# Editing a minibinder against a YceI family protein

The target is a YceI family protein from a Thermoleophilia bacterium.

Target sequence: MTTATTTPVAAGTWTVDPVHSVVAFVVRHFGINWLRGGFTEFDIALTAAEDGALSLAGTAPVQAISFPNEQLHGHLMSPDFFDAELHPTLSFEADDVDLAGDGTATVRGTLTMRGTTNPIELTGTWAGPVQGLAGDERIGLVLNGEIDRHAYGISWNATLPTGQDAVAAKVKLSAELELVRA

Starting binder sequence: SVAAFGAGDDSAEFRQGARIIEAYFELLRRSRGPEQDEILENLRKFLRLMKLFYPKFNREGALEEIRRILAAQ

Predicted starting complex, target first:
Amino acid sequence: MTTATTTPVAAGTWTVDPVHSVVAFVVRHFGINWLRGGFTEFDIALTAAEDGALSLAGTAPVQAISFPNEQLHGHLMSPDFFDAELHPTLSFEADDVDLAGDGTATVRGTLTMRGTTNPIELTGTWAGPVQGLAGDERIGLVLNGEIDRHAYGISWNATLPTGQDAVAAKVKLSAELELVRA
Amino acid sequence: SVAAFGAGDDSAEFRQGARIIEAYFELLRRSRGPEQDEILENLRKFLRLMKLFYPKFNREGALEEIRRILAAQ
Repeated sequence: MTTATTTPVAAGTWTVDPVHSVVAFVVRHFGINWLRGGFTEFDIALTAAEDGALSLAGTAPVQAISFPNEQLHGHLMSPDFFDAELHPTLSFEADDVDLAGDGTATVRGTLTMRGTTNPIELTGTWAGPVQGLAGDERIGLVLNGEIDRHAYGISWNATLPTGQDAVAAKVKLSAELELVRA
Repeated sequence: SVAAFGAGDDSAEFRQGARIIEAYFELLRRSRGPEQDEILENLRKFLRLMKLFYPKFNREGALEEIRRILAAQ
């Protein structure tokens, strides 16, 4: 069991605190290791209607992608990958958001990346509300999902002699968010 | 010679990359004519990726080996 609360999420807008939040991704490369990256900028909001309906939306500039290996950034901005000049923003929208009483979270929506929109399911956990250090009301939301980058036209690859991709098509996504009630 | 490509980097990931390059070379040696085009395309892309990940990677040495393999045919 978790530390999840049964308290409903109060009506209003809950916006991300980027200082206490992480949006990250991993992809397998060379068949042996994980290339890990994140976003240095993002905006995310959970909206709770008075009837309890929840929606989640977010954006991030493609330029905000960062890796420990900085040489890759330029390659990722190119037309072979994100084509950031033409498609500068990633966006996510979901009206199917379930923050269950047992602390589980399920979010079904769409991700738009490189000009293509596809459905995506994110699952994880949530907790709160709690009082933050400044007396502000906060909830925690942890979400994980997976995409196929080829479905977004991010199809650059080198086929290894084994027949496998040098950089896997599958990308694991994660968000660990603190959301603050407006 | 993969060792010439790997001077100064001893990570498991780099060694795996070097083994992959050697596997490409063997594939190239066994192929002839138009079937080599796809192998070369993938190999050149992989060499670029290796240089991006490992600045000390001797990409020019690998390109020279490609030329030697093709010239021997």

Every structure and binding effect described here is predicted by computer, not measured.

## Leu27Pro, Phe46Leu and Tyr54Met

Do these edits weaken the interaction between binder and target?

Result: Yes, the prediction is far worse, and the starting design remains the current lead.

The variant cannot be placed reliably on the target. Originally, Leu27 in binder helix 2 meets target Pro161, Phe46 in helix 3 rests against target Phe30, Leu160 and Ala166, and loop residue Tyr54 grazes Phe30. Proline may disrupt the helix and leucine may underfill the Phe46 site, but the effects cannot be separated.

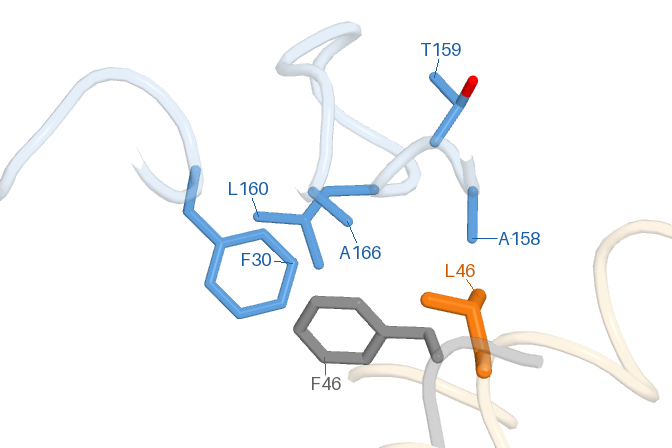
Phe46Leu near target Phe30, Leu160 and Ala166, with the old side chain gray, the new one orange and target residues blue. Only one of the repeated predictions is pictured each time, with dashes for its possible hydrogen bonds; only those that persist from model to model count as bonds in the text.

## Gln16Phe

What's the binding verdict on Gln16Phe?

Result: Unfavorable, with much weaker predicted binding. The current lead stays.

Gln16, in binder helix 2, lies against target Ile32. Phenylalanine might seem a natural partner for isoleucine, yet no dependable complex emerges. The site may prefer a flexible polar side chain, though the contacts do not reveal why.

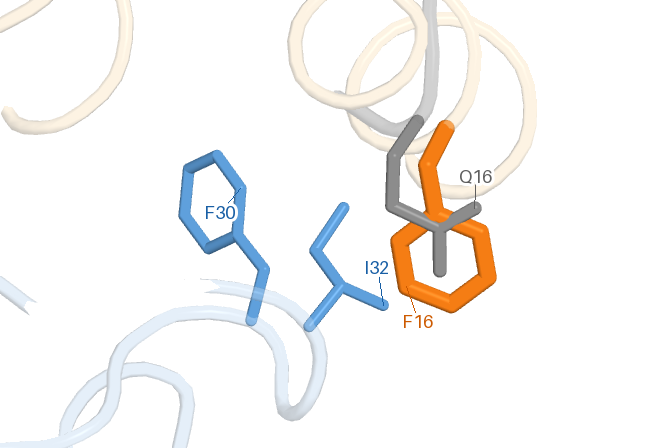
Gln16Phe beside target Phe30 and Ile32.

## Leu52Asp

Is binding preserved in the Leu52Asp variant?

Result: Preserved and improved, according to the prediction. This variant becomes the current lead.

Leu52, in binder helix 3, touches Leu72 and His75 on a target helix. Aspartate keeps both contacts and adds a hydrogen bond to His75 and a backbone hydrogen bond to target Asn69. Binder Arg48 also gains contact with His75, and binder Leu49 with target Val167. A carboxylate can accept a hydrogen bond from histidine, as leucine's side chain cannot, which plausibly explains the gain.

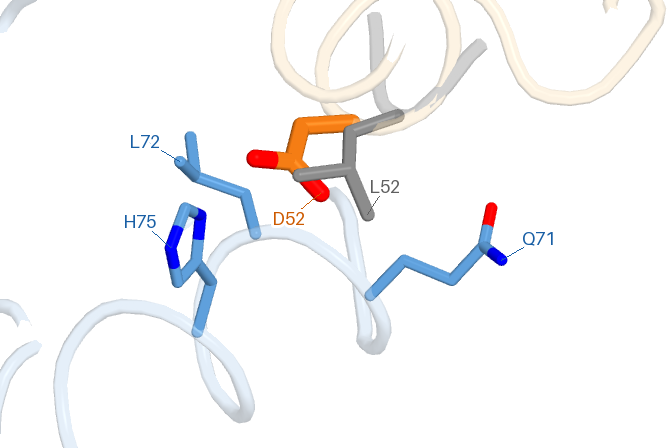
Leu52Asp beside target Gln71, Leu72 and His75.

## Ala23Glu, Arg30Asn and Arg48Gln

Does this combination improve or worsen binding?

Result: It improves predicted binding, and all three edits enter the current lead.

In binder helix 2, Glu23 touches target Pro161 as alanine did, while position 30 makes no lasting contact before or after. In helix 3, Gln48 stays against target His75 but gives up arginine's salt bridge to target Asp80. That bridge appears dispensable, but the contacts do not explain the improvement.

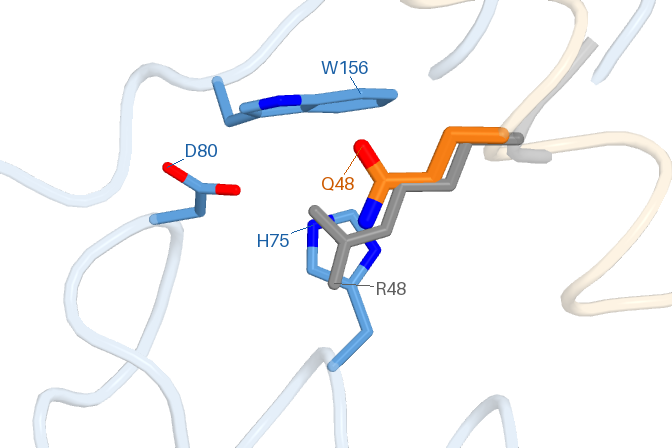
Arg48Gln near target His75, Asp80 and Trp156.

## Glu13Lys, Ile20Phe and Tyr24Phe

Does this variant bind less or more avidly than the current lead?

Result: Less avidly, by prediction, so the edits are dropped.

All three sit in binder helix 2. Glu13 hydrogen-bonds to target His29 and Asn33 and touches Phe30, whereas lysine merely contacts Asn33. Phe20 keeps isoleucine's contacts with target Leu160 and Pro161. Phe24 meets those residues too, but lacks the hydroxyl that bonds Tyr24 to the backbone of target Thr159. The missing hydrogen bonds are a likely cost.

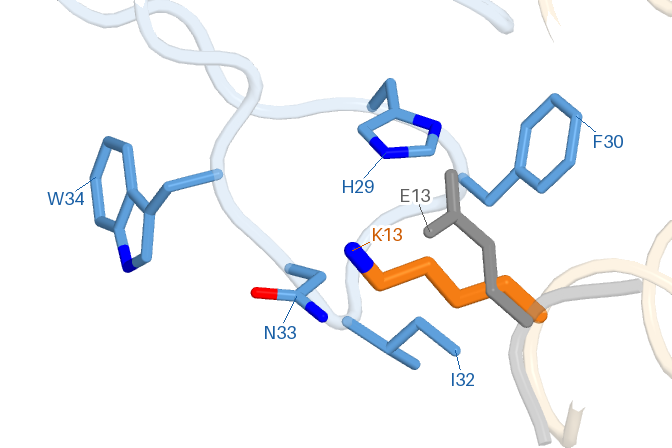
Glu13Lys near target His29, Phe30, Ile32 and Asn33.

## Tyr24Lys, Lys45Gln and Gln48Lys

Do these edits weaken the interaction?

Result: Yes, predicted binding falls sharply, and the current lead stands.

No trustworthy binding position is found. In the current lead, Tyr24 bonds to the target backbone at Thr159, Lys45 lies along target Trp156 and Ala158 and bonds to the Asn157 backbone, and Gln48 touches target His75. Changing Tyr24 and Lys45 together may loosen the hold on this target loop from both binder helices.

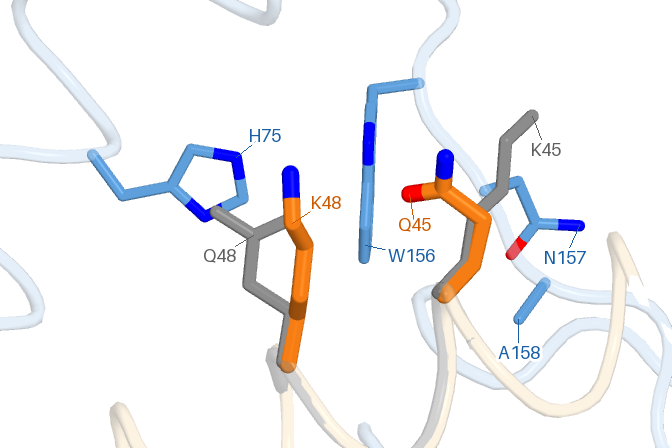
Lys45Gln and Gln48Lys, laid onto the earlier design's pose, near target His75, Trp156 and Asn157.

## Glu13Leu, Phe46Met and Met50Phe

What's the verdict on this trio?

Result: Unfavorable, with far weaker modelled binding. None is kept.

Leu13 touches target His29 and Ile32, but its side chain cannot make glutamate's hydrogen bonds. Met46 keeps target Phe30 and Leu160 while trading Ala166 for Ala158. Phe50, in binder helix 3, loses methionine's contact with Phe30. Elsewhere, binder Tyr24 gains contact with target Thr159 and Leu27 leaves target Pro161. With losses so scattered, no single edit can be blamed.

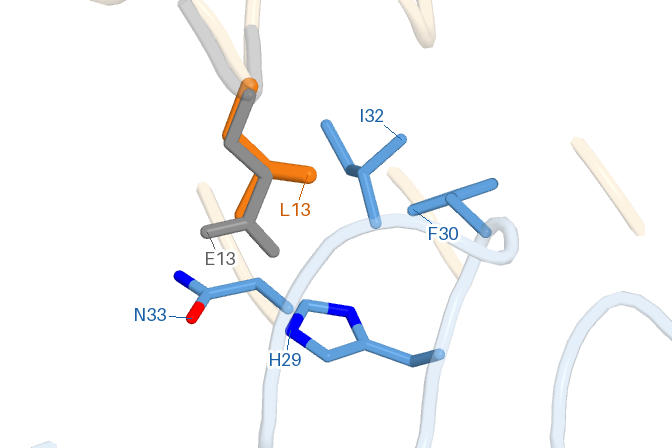
Glu13Leu near target His29, Phe30, Ile32 and Asn33.

## Glu13Val, Ile20Val and Phe53Asn

Is binding preserved in this variant?

Result: No, it is predicted to be greatly reduced, and the current lead stays.

Val13 touches target Phe30, Ile32 and Asn33 without hydrogen bonds. The shorter Val20 keeps target Pro161 but loses Leu160. Phe53, in binder helix 3, nestles among target His29, Phe30, Leu35 and Leu72, while asparagine reaches only His29, with a hydrogen bond. That bond and new contacts from binder Phe46 and Pro55 apparently cannot offset the losses.

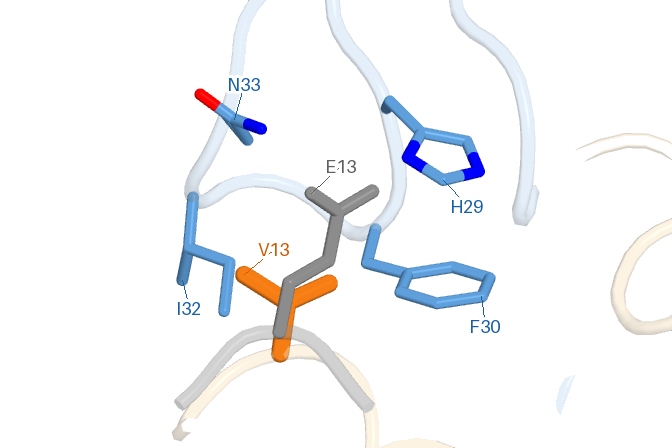
Glu13Val near target His29, Phe30, Ile32 and Asn33.

## Asn42Leu, Phe46Met and Phe53Ser

Do these edits improve or worsen binding?

Result: They worsen predicted binding severely and are discarded.

The variant has no convincing placement on the target. All three positions lie in binder helix 3, where Asn42 bonds to the backbone of target Thr159 and both phenylalanines meet target Phe30. Leucine has no amide for that bond, and methionine and serine have no ring, so several anchors may be lost at once.

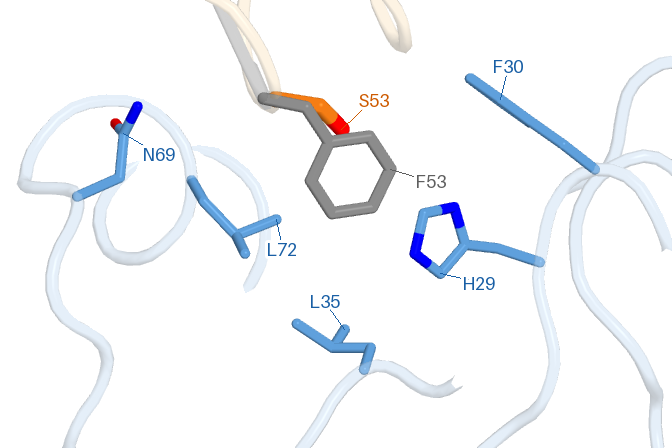
Phe53Ser, laid onto the earlier design's pose, near target His29, Phe30, Leu35 and Leu72.

## Phe53Asp

Does the Phe53Asp variant bind less or more avidly than the current lead?

Result: Less avidly in the model, so Phe53 stays.

Aspartate hydrogen-bonds to target His29 but abandons the ring's contacts with target Phe30, Leu35 and Leu72. Binder Glu13 also loses its hold on His29, which binder Leu49 now touches. Aspartate beside a histidine helped at position 52, but here it displaces a ring from a largely hydrophobic site, and that seems to cost more than the bond repays.

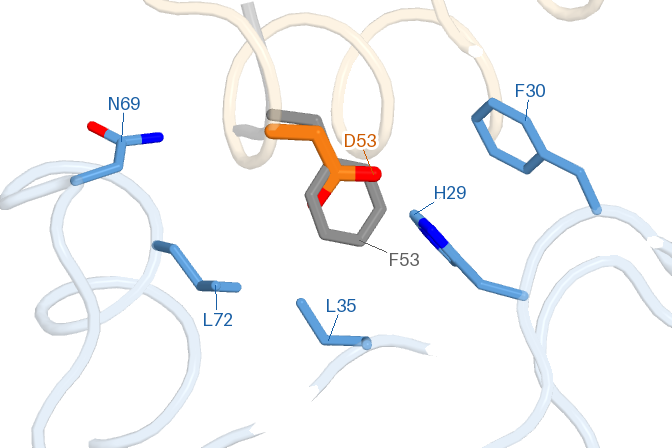
Phe53Asp near target His29, Phe30, Leu35 and Leu72.

## Ala12Leu, Glu13Lys and Phe46Gln

Does this set weaken the interaction?

Result: Yes, heavily in the prediction, and the current lead is unchanged.

No reliable complex is obtained. Ala12, in binder helix 2, only brushes target Ile32, and leucine adds bulk there. Lysine reverses the charge of Glu13, which bonds to target His29 and Asn33. Glutamine puts a polar amide where Phe46 meets the hydrophobic target residues Phe30, Leu160 and Ala166. Any of these could contribute.

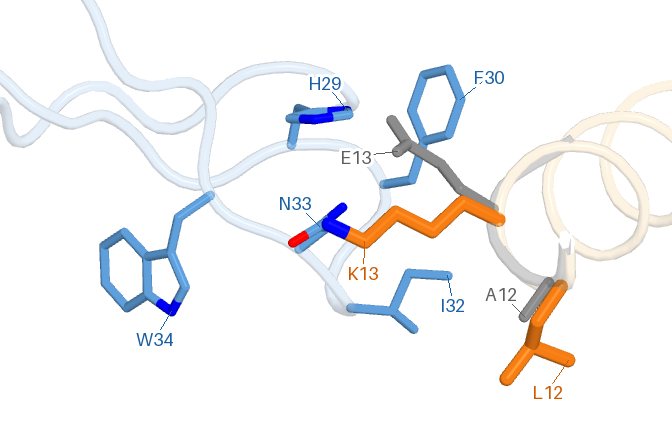
Glu13Lys and Ala12Leu, laid onto the earlier design's pose, near target His29, Ile32 and Asn33.

## Glu13Gln, Glu23Lys and Phe53Tyr

What's the binding verdict on these edits?

Result: Unfavorable, with weaker predicted binding. They are not carried forward.

Gln13 retains the hydrogen bond to target Asn33 but loses His29. Lys23 touches target Pro161 just as glutamate does. Tyr53 keeps target His29 and Leu35 but loses Phe30 and Leu72, perhaps because accommodating the hydroxyl shifts the ring. Even conservative swaps can shed contacts.

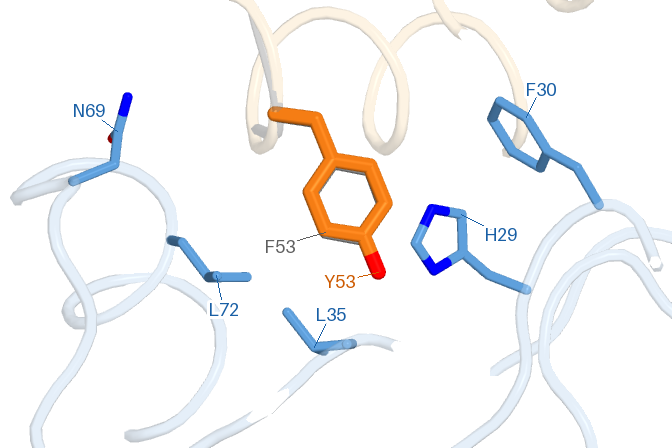
Phe53Tyr near target His29, Phe30, Leu35 and Leu72.

## Asp9Tyr, Leu49Phe and Met50Phe

Is binding preserved with these edits?

Result: Yes, and it is predicted to improve. This variant becomes the current lead.

Binder loop position 9 has no persistent target contact either way. In helix 3, Phe49 keeps leucine's contacts with target Phe30, Trp156 and Val167 and also reaches Phe81. Phe50 touches Phe30 as methionine did, and contact with target Ala158 passes from binder Lys45 to Asn42.

Better filling of the aromatic site around position 49 is an appealing explanation, although no edit is isolated. Met50Phe also appeared in a much poorer variant, where it missed Phe30, so its fit may depend on its neighbors.

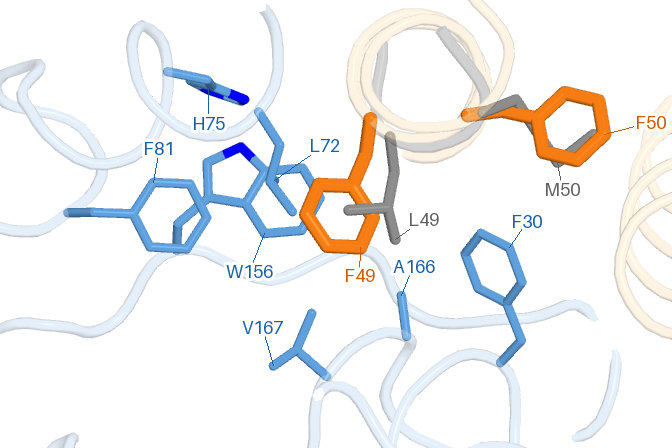
Leu49Phe and Met50Phe near target Phe30, Phe81, Trp156 and Val167.

## Glu13Asp, Gln16His and Phe50Gly

Do these changes improve or worsen binding?

Result: They make predicted binding much worse, and the current lead stays.

The model cannot settle on a bound arrangement. Aspartate keeps the charge of Glu13 but may be too short to bond to target Asn33. Histidine replaces the flexible Gln16 beside target Ile32. Glycine removes the ring that meets target Phe30 and tends to destabilize helices.

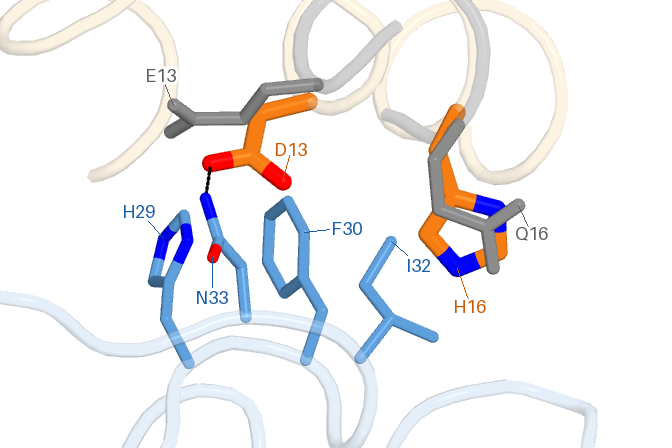
Glu13Asp and Gln16His near target His29, Phe30, Ile32 and Asn33.

## Glu13Asp, Phe50Asp and Phe53Tyr

Does this variant bind less or more avidly than the current lead?

Result: Far less avidly, by prediction, so it is set aside.

Again there is no credible bound structure. All three original binder residues touch target Phe30. Shortening Glu13, placing a charge at position 50 and adding a hydroxyl at 53 probably combine to spoil the fit around that nonpolar ring.

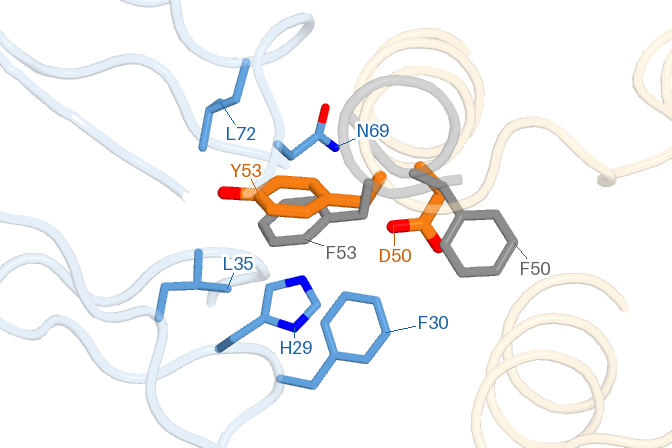
Phe53Tyr and Phe50Asp, laid onto the earlier design's pose, near target His29, Phe30, Leu35 and Leu72.

## Gln16Thr, Glu23Leu and Asp52Phe

Do these edits weaken the interaction?

Result: Yes, computed binding is far weaker, and none is retained.

Thr16 still touches target Ile32, and Leu23 still touches target Pro161. Phe52 keeps the backbone bond to target Asn69 and contacts with Leu72 and His75, and adds Gln71, but loses the hydrogen bond to His75. Other contacts shift too: binder Glu13 leaves target His29, Gln48 leaves His75 and Phe49 leaves Phe81. This fits a preference for aspartate at 52, though the other edits may share responsibility.

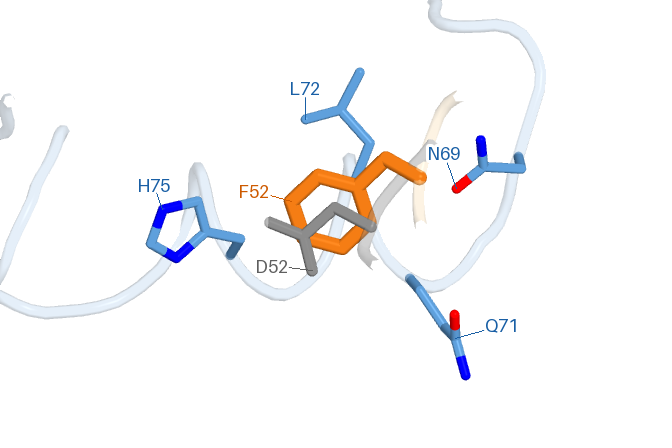
Asp52Phe beside target Asn69, Gln71, Leu72 and His75.

## Phe49Ile

What's the binding verdict on Phe49Ile?

Result: Unfavorable, with weaker predicted binding. Phe49 stays.

Isoleucine still touches target Phe30 and Trp156 but no longer reaches Phe81 or Val167, and binder Glu13 loses its hydrogen bond to target Asn33. This single edit suggests that being hydrophobic is not enough here: the ring's reach and shape appear to matter.

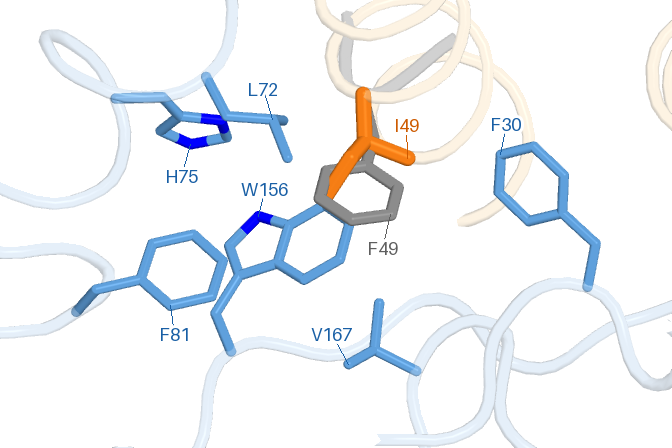
Phe49Ile near target Phe30, Phe81, Trp156 and Val167.

## The best design

The best design carries Asp9Tyr, Ala23Glu, Arg30Asn, Arg48Gln, Leu49Phe, Met50Phe and Leu52Asp. It is predicted to bind far better than the starting design, with a confidently modelled interface.

Final sequence: SVAAFGAGYDSAEFRQGARIIEEYFELLRNSRGPEQDEILENLRKFLQFFKDFYPKFNREGALEEIRRILAAQ

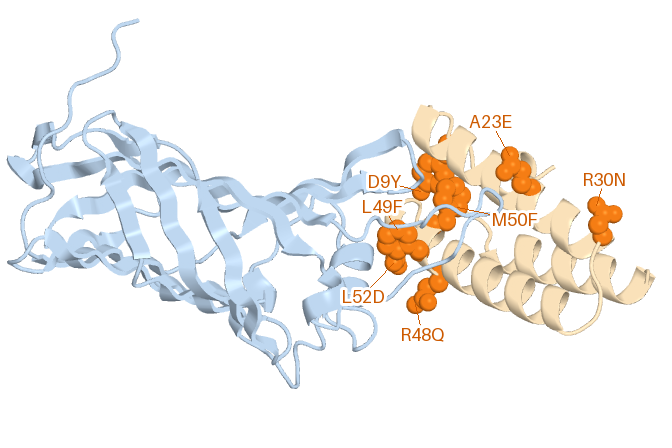
The whole final complex, with the target pale blue, the binder pale orange and side chains that differ from the start as orange spheres.

## What this target wants from a binder

The predictions favor an aromatic cluster on binder helix 3 around target Phe30. Single edits support phenylalanine at 49, reaching target Phe81, Trp156 and Val167, and at 53, meeting target His29, Leu35 and Leu72. Phe46 and Phe50 complete the cluster, with evidence only from combined edits.

Around it, the predictions favor well-placed polar groups. Single edits support binder Asp52, bonded to target His75, and Gln16 over phenylalanine beside target Ile32. Combined edits suggest keeping Glu13 by target His29 and Asn33, along with Tyr24, Asn42 and Lys45, which bond to the target backbone at Thr159 or Asn157. Binder Ile20 and Leu27 supply nonpolar contact with Leu160 and Pro161 on that same target loop.

The predictions argue against shrinking the rings or making them polar, and against replacing hydrogen-bonding side chains with hydrophobic ones. Extra bulk looks useful where it reaches into the target's aromatic site, but is no general route to a better design.